Substitutions in an antibody against a Rubritalea protein

The target was a gamma-glutamylcyclotransferase family protein from Rubritalea, or possibly one domain of it.

Target sequence: MFEVFVYGSLRQGASNSFRMAGAELLGPGVVSGRLYRVDWYPGIKLSNDRDDASEVIGEVYRIGDSMMAALDEYEGGEYQKKSVQVRKCENCDQAIVWEYLPATEELELIESGDWMDAESP

Starting antibody Fv: VH: EVQLVESGGGLVQPGGSLRLSCAASGFTISSRFMHWVRQAPGKGLEWVASIYPSSGIISYADSVKGRFTISADTSKNTAYLQMNSLRAEDTAVYYCARGGDDDGDYGIVAAYWGQGTLVTVSS VL: DIQMTQSPSSLSASVGDRVTITCRASQSILSFLAWYQQKPGKAPKLLIYSASSLQSGVPSRFSGSRSGTDFTLTISSLQPEDFATYYCQQLYTIPLTFGQGTKVEIK

The predicted pose of the binder on its target:
């Protein structure tokens, strides 16, 4: 079993939430980082700056091996799994997140940190 | 061993309603995707709706959204499709299908199918 | 919505022939594609999931492959029971769209 933090298309109400159907929802949470619009989907850059208070809003799920393999394929080569501290989640303080690898300098910053507030194409 | 039996099809006038049932045996529907897929006479397959009963995840095709409701009763091991405001273009054989035996890609795919029930919407 | 375009719409073949059916997605769907077989008057039957994984009980003469947004179902040596209509379906995002079908007929 794995704990994963989802912040984009896999969130409740998002376009691919059905992929989480067999997962156990542990609750909402936040991660330190910045959220960018990549396309119809976002990418997170995790924060390693003590002075950066930016947060990304998401949800934590507990998943098994077959779902982890499917999500790894779904996220693809532009993302890499990283372990992160999760805040404001009652039942989980660490999770795995798919961090966006490419440069984000030319991408739109989603200032709220919440993909559900962003307009999707 | 896995069996899906659809029922509730028939002839109905435009604007009418029908409720389809999909009685499942050989497995418990609570932790499986259940799908409705339809096929108009002489035409291809069209996905209609899906439900994952234990999580309450439900999705609809745009052509049926607002008119059709998918549901499940885990105590009866049965999925349902309530069809309201029926139109002539809803005429089809309606198949019930079940996802595969995991929670990955195979779990979403229509791995097992019933034999279908015919819905005819005509004056 | 993601459109799935199958080709050809129909084909005629003889027992023993190698048959290839293609399905093209209107955008990337990664490997989230299934293939189904349907005989007249019968329900569809799953053949391939995840682009290339063979469903239990399906003969090994069936195989699936992916090149970008192009997906291929291959029957290495057509048998009498393989004359049917074949459908692809994308499972990348809602709605879970099917291709229009490919009918394989006896020559």
């Amino acid at each position: 079993m794995f704990e994963v933090f989802v912040y984009g298309s896999l969130r409740q109400g998002a376009s691919n939430s059905f992929r989480m159907a067999g997962a156990e929802l542990l609750g909402p949470g936040v991660v330190s980082g910045r959220l960018y619009r990549v396309d119809w989907y976002p990418g997170i850059k995790l924060s390693n700056d003590r002075d950066d208070a930016s947060e990304v809003i998401g949800e934590v799920y507990r998943i098994g091996d077959s779902m982890m393999a499917a999500l790894d394929e779904y996220e693809g080569g532009e993302y890499q799994k990283k372990s992160v501290q999760v805040r404001k989640c009652e039942n989980c303080d660490q999770a795995i997140v798919w961090e966006y690898l490419p440069a984000t300098e030319e991408l739109e910053l989603i200032e709220s940190g919440d993909w559900m507030d962003a307009e999707s194409p | 061993e896995v069996q899906l039996v659809e029922s509730g099809g028939g002839l109905v006038q435009p604007g009418g309603s029908l409720r389809l049932s999909c009685a499942a045996s050989g497995f418990t529907i609570s932790s499986r995707f259940m799908h409705w897929v339809r096929q108009a006479p002489g035409k291809g397959l069209e996905w209609v709706a899906s439900i994952y009963p234990s999580s309450g995840i439900i999705s609809y095709a745009d052509s049926v959204k607002g008119r059709f409701t998918i549901s499940a009763d885990t105590s009866k091991n049965t999925a349902y499709l309530q069809m309201n405001s029926l139109r002539a273009e809803d005429t089809a054989v309606y198949y019930c299908a079940r996802g595969g035996d995991d929670d990955g890609d195979y779990g979403i795919v229509a791995a097992y199918w019933g034999q279908g029930t015919l819905v005819t919407v005509s004056s | 919505d993601i459109q799935m375009t199958q080709s050809p719409s129909s084909l005629s073949a003889s027992v023993g022939d190698r048959v290839t059916i293609t399905c093209r997605a209107s955008q990337s769907i990664l490997s989230f594609l299934a293939w189904y077989q349907q005989k007249p008057g019968k329900a569809p039957k799953l053949l391939i999931y995840s682009a290339s994984s063979l469903q239990s009980g399906v003969p090994s003469r069936f195989s699936g492959s992916r090149s970008g947004t192009d997906f291929t179902l291959t029957i290495s040596s057509l048998q009498p029971e393989d004359f049917a209509t074949y459908y692809c379906q994308q499972l990348y995002t809602i709605p879970l769209t099917f291709g229009q079908g490919t009918k394989v007929e006896i020559k």

The site was largely helical, with F18, R19 and neighbouring loop residues A21 and G22 in one stretch, and S66, M67, A70, E73 and Y74 in another. Numbering is sequential along each chain, and residues without a heavy-chain or light-chain label are the target's. All structures and binding outcomes were computed, not measured.

1. Light-chain L30R replaced a leucine that lay against Y74. Once it was made, the antibody was predicted to grip more tightly than the starting design, and it became the running best. The arginine packed on E73 and hydrogen-bonded to the backbone of E73, Y74 and E75, while light-chain R66 gained a salt bridge to E73. A long, positive hydrogen-bond donor probably suited this acidic helix end.

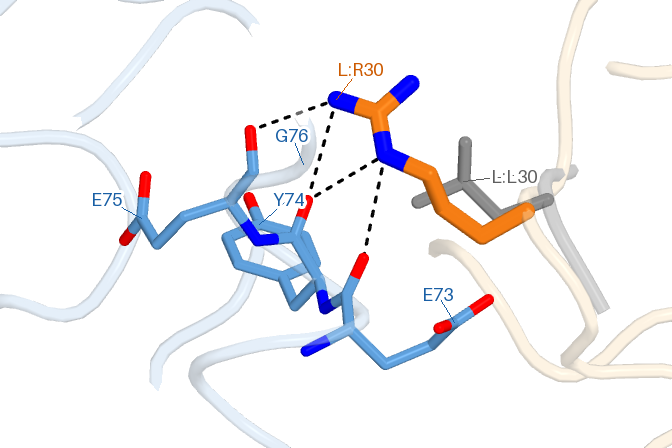
Light-chain L30R beside E73, Y74 and E75, with the old side chain gray, the new one orange and target residues blue. Throughout, dashed lines are the polar contacts of just the one model drawn; some don't hold up in repeat predictions, and the text doesn't count them.

2. Heavy-chain F33N and light-chain F32L/Y92K removed aromatic rings that touched, respectively, F18 and A21; R19, E73 and Y74; and W40 and Y74. With these substitutions, predicted binding came out far weaker than for the running best. The asparagine made no steady contact, the leucine lost R19 and the lysine lost W40. Reduced packing was the likely cause, though no single substitution could be blamed.

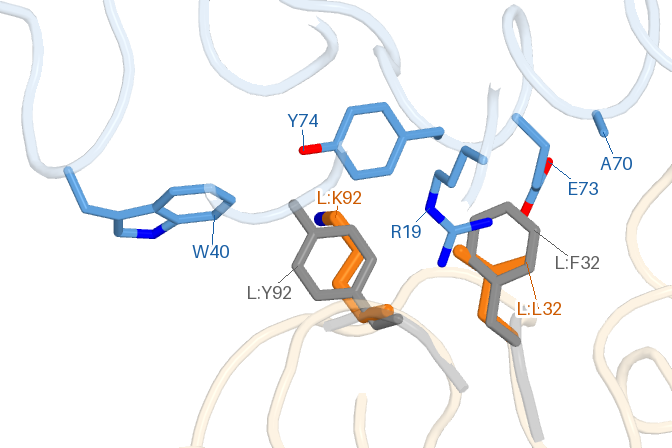
Light-chain Y92K/F32L with R19, W40, E73 and Y74.

3. Light-chain T93D changed a residue that only grazed N16, F18 and R19. The computed outcome was essentially no change, and the running best stayed. The aspartate was similarly peripheral, apparently too loosely engaged for its charge to matter.

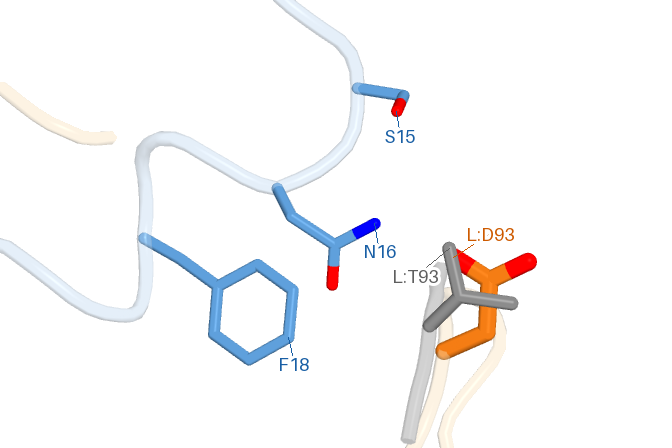
Light-chain T93D near S15, N16 and F18.

4. Heavy-chain I57K altered a contact with F18 and A21, while light-chain T93Y/I94V altered that peripheral threonine and another F18 contact. The variant showed about unchanged predicted binding and was not kept. The lysine held only A21, the valine retained F18, and the tyrosine reached S15 and W40. Gains and losses may have cancelled.

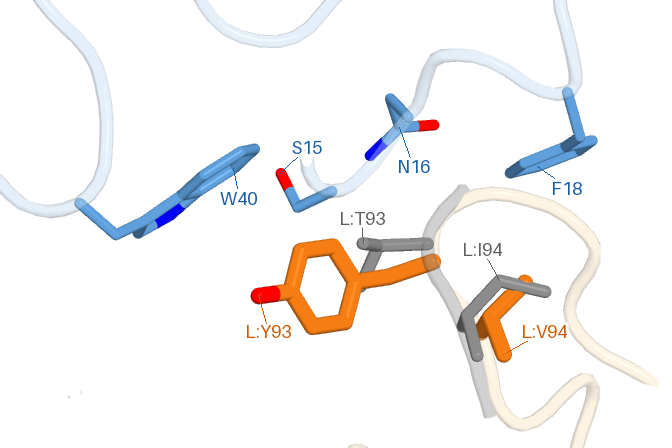
Light-chain T93Y/I94V with S15, F18 and W40.

5. Heavy-chain D102E/I108F changed residues resting on S66 and F18, and light-chain L91F changed one whose backbone bonded to R19. Carrying these, the antibody was predicted to be a far weaker binder than the running best. The glutamate scarcely reached S66, but both phenylalanines preserved the old contacts. The added bulk may have fitted poorly; the contacts alone did not explain so large a drop.

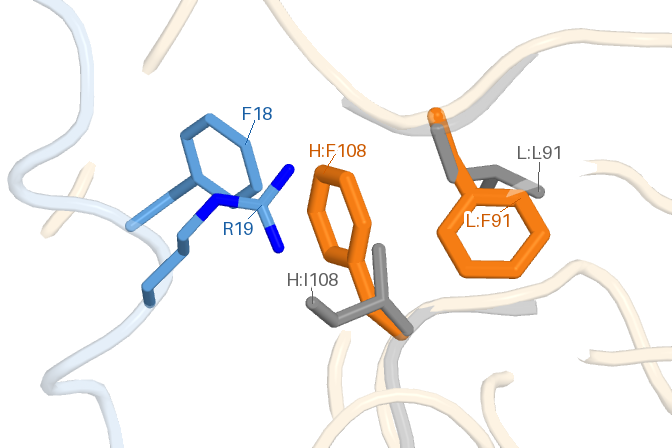
Light-chain L91F and heavy-chain I108F with F18 and R19.

6. Heavy-chain Y52L replaced a tyrosine lying over A21 and G22. Once it was made, the modelled grip was far looser than that of the running best. The leucine variant could not be placed reliably, so its contacts were uncertain. Tyrosine's flat ring may fit these small residues particularly well.

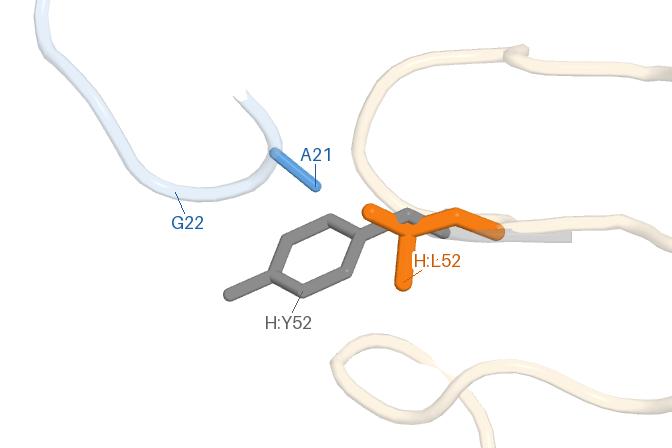
Heavy-chain Y52L beside A21 and G22.

7. Light-chain F32Y added a hydroxyl to the ring touching R19, E73 and Y74. With it, predicted binding came out far weaker than for the running best. The tyrosine kept that packing and added hydrogen bonds to the backbone of A70 and Y74, although the light-chain R66 salt bridge disappeared. These contacts did not readily explain the result, but burying a hydroxyl can cost more than its bonds repay.

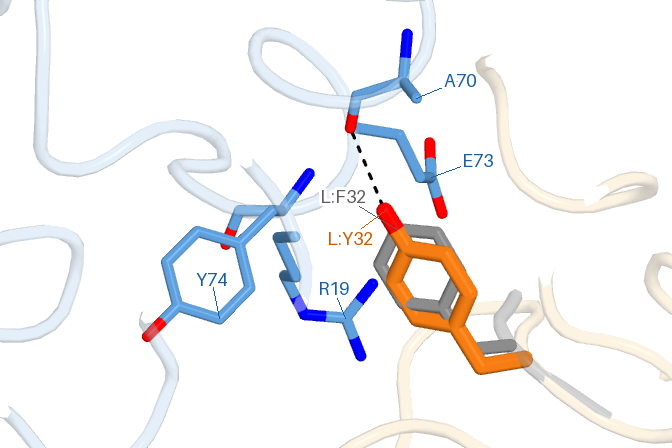
Light-chain F32Y among R19, A70, E73 and Y74.

8. Heavy-chain F33W/D105M changed the ring on F18 and A21 and an aspartate that brushed A70. The predicted outcome was an improvement, giving a new running best. Tryptophan kept both contacts and methionine packed on A70 and E73, although light-chain F32 and L91 loosened from R19. A broader ring and an uncharged side chain beside acidic E73 could each have helped.

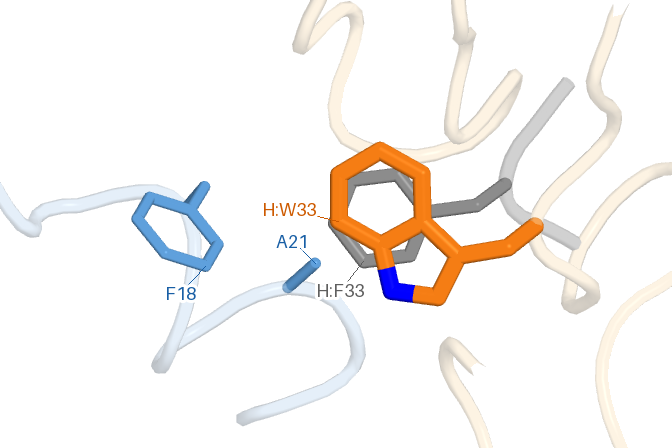
Heavy-chain F33W against F18 and A21.

9. Heavy-chain W33V shrank the new tryptophan on F18 and A21. The variant showed greatly reduced predicted binding relative to the running best. Valine made no steady contact, and heavy-chain M105 lost its packing; restored light-chain contacts with R19 did not compensate. Like asparagine earlier, valine was probably too short.

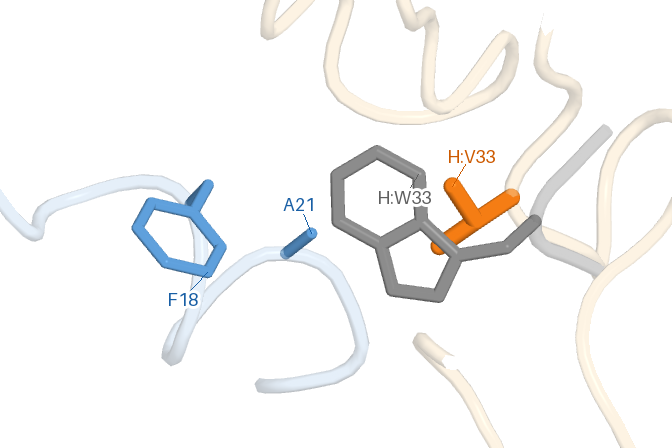
Heavy-chain W33V beside F18 and A21.

10. Heavy-chain R32K/D103N changed an arginine without steady contact and an aspartate skimming A21, G22, S66 and M67. Carrying both, the antibody was predicted to bind about as well as the running best, which stayed. The lysine remained unengaged, and the asparagine's backbone bonded to S66. These conservative changes at the margin seemed to matter little.

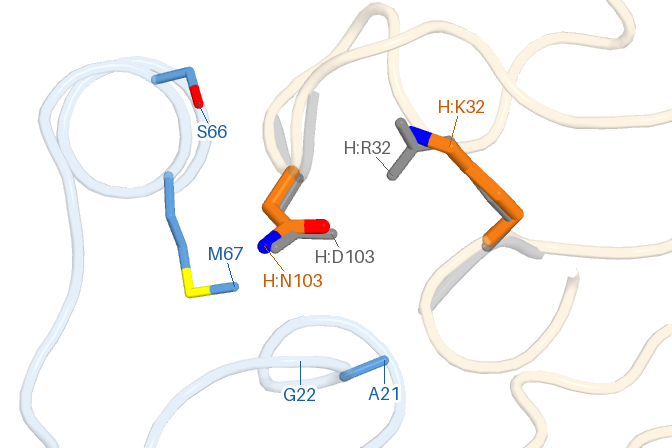
Heavy-chain D103N/R32K with A21, G22, S66 and M67.

11. Heavy-chain Y52W/D103S changed the ring over A21 and G22 and the same marginal aspartate, while light-chain F32L removed the ring on E73 and Y74. Once these were made, the predicted grip was far looser than that of the running best. Tryptophan and leucine kept the old partners, and serine hardly engaged. However, heavy-chain S55 lost its bond to G22, and light-chain R30 and R66 lost polar contacts with E73, suggesting a disturbed fit.

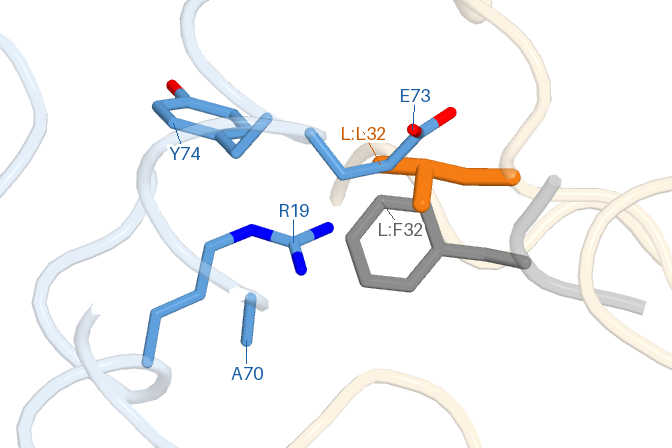
Light-chain F32L with A70, E73 and Y74.

12. Heavy-chain D103Y and light-chain F32L/L91I changed that aspartate, the ring on E73 and Y74, and a leucine grazing R19. With these, computed binding came out far weaker than for the running best. The tyrosine packed on S66 and the isoleucine's backbone bonded to R19, but heavy-chain D102 and M105 lost their packing. Light-chain F32L was a recurring suspect, though never tested alone.

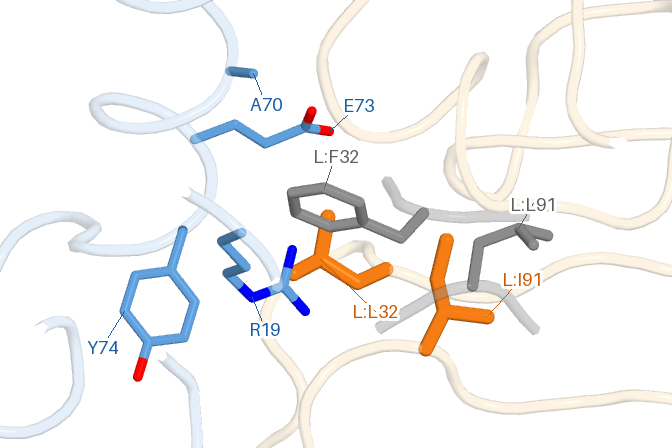
Light-chain F32L/L91I with R19, E73 and Y74.

13. Heavy-chain D103N/Y106I and light-chain P95S changed the marginal aspartate and two residues without steady target contact. The predicted outcome was an improvement, and this became the running best. The asparagine packed on M67 and heavy-chain S55 on A21, while the light-chain R66 salt bridge was lost. Because heavy-chain D103N had brought no gain in design 10, the other two substitutions may have helped by reshaping their loops, though neither engaged the target.

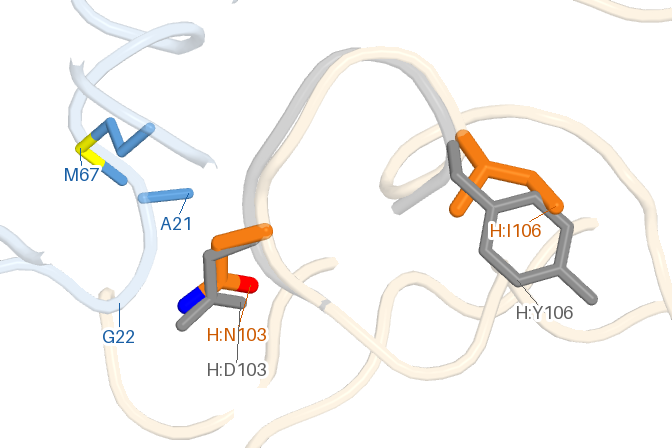
Heavy-chain D103N/Y106I with A21, G22 and M67.

14. Light-chain R30H/T93S changed the arginine bonded to the E73 and Y74 backbone and the threonine brushing F18 and R19. The variant showed reduced predicted binding, so the running best stayed. Histidine held E73 but lost Y74, and serine remained peripheral. Since the threonine had tolerated other substitutions, losing arginine's reach and charge was the likelier cause.

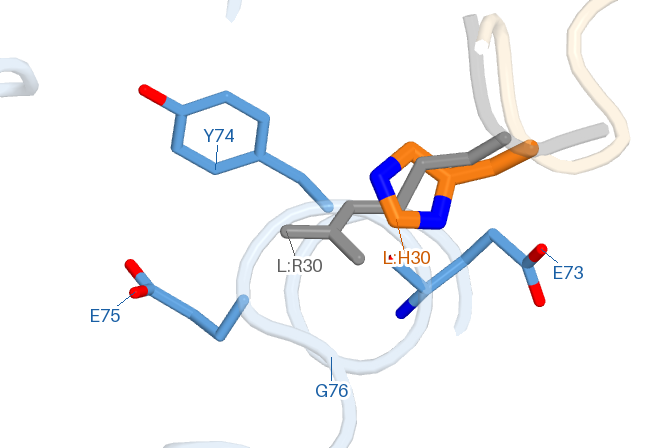
Light-chain R30H beside E73, Y74 and E75.

Design 13 was the overall best, carrying heavy-chain F33W/D103N/D105M/Y106I and light-chain L30R/P95S. Its interface was modelled with confidence, and its predicted binding was far stronger than at the start.

Final sequence: VH: EVQLVESGGGLVQPGGSLRLSCAASGFTISSRWMHWVRQAPGKGLEWVASIYPSSGIISYADSVKGRFTISADTSKNTAYLQMNSLRAEDTAVYYCARGGDDNGMIGIVAAYWGQGTLVTVSS VL: DIQMTQSPSSLSASVGDRVTITCRASQSIRSFLAWYQQKPGKAPKLLIYSASSLQSGVPSRFSGSRSGTDFTLTISSLQPEDFATYYCQQLYTISLTFGQGTKVEIK

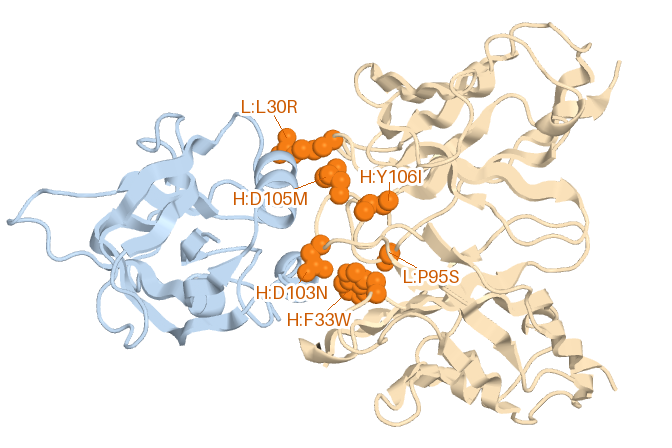
The final complex, with the target pale blue, the antibody pale orange and side chains differing from the start as orange spheres.

The predictions favored nonpolar cover for F18, A21 and G22: a large aromatic at heavy-chain 33 and tyrosine at heavy-chain 52, supported by heavy-chain I57 and I108 and light-chain I94. Around A70, E73 and Y74, they favored arginine at light-chain 30, phenylalanine at light-chain 32 and, alongside the tryptophan, methionine at heavy-chain 105. Light-chain S31 and Y92 supplied further contacts there, while light-chain 93 appeared tolerant. They argued against short side chains at heavy-chain 33, leucine at heavy-chain 52, replacing light-chain F32, and assuming that extra hydrogen bonds mean a better design.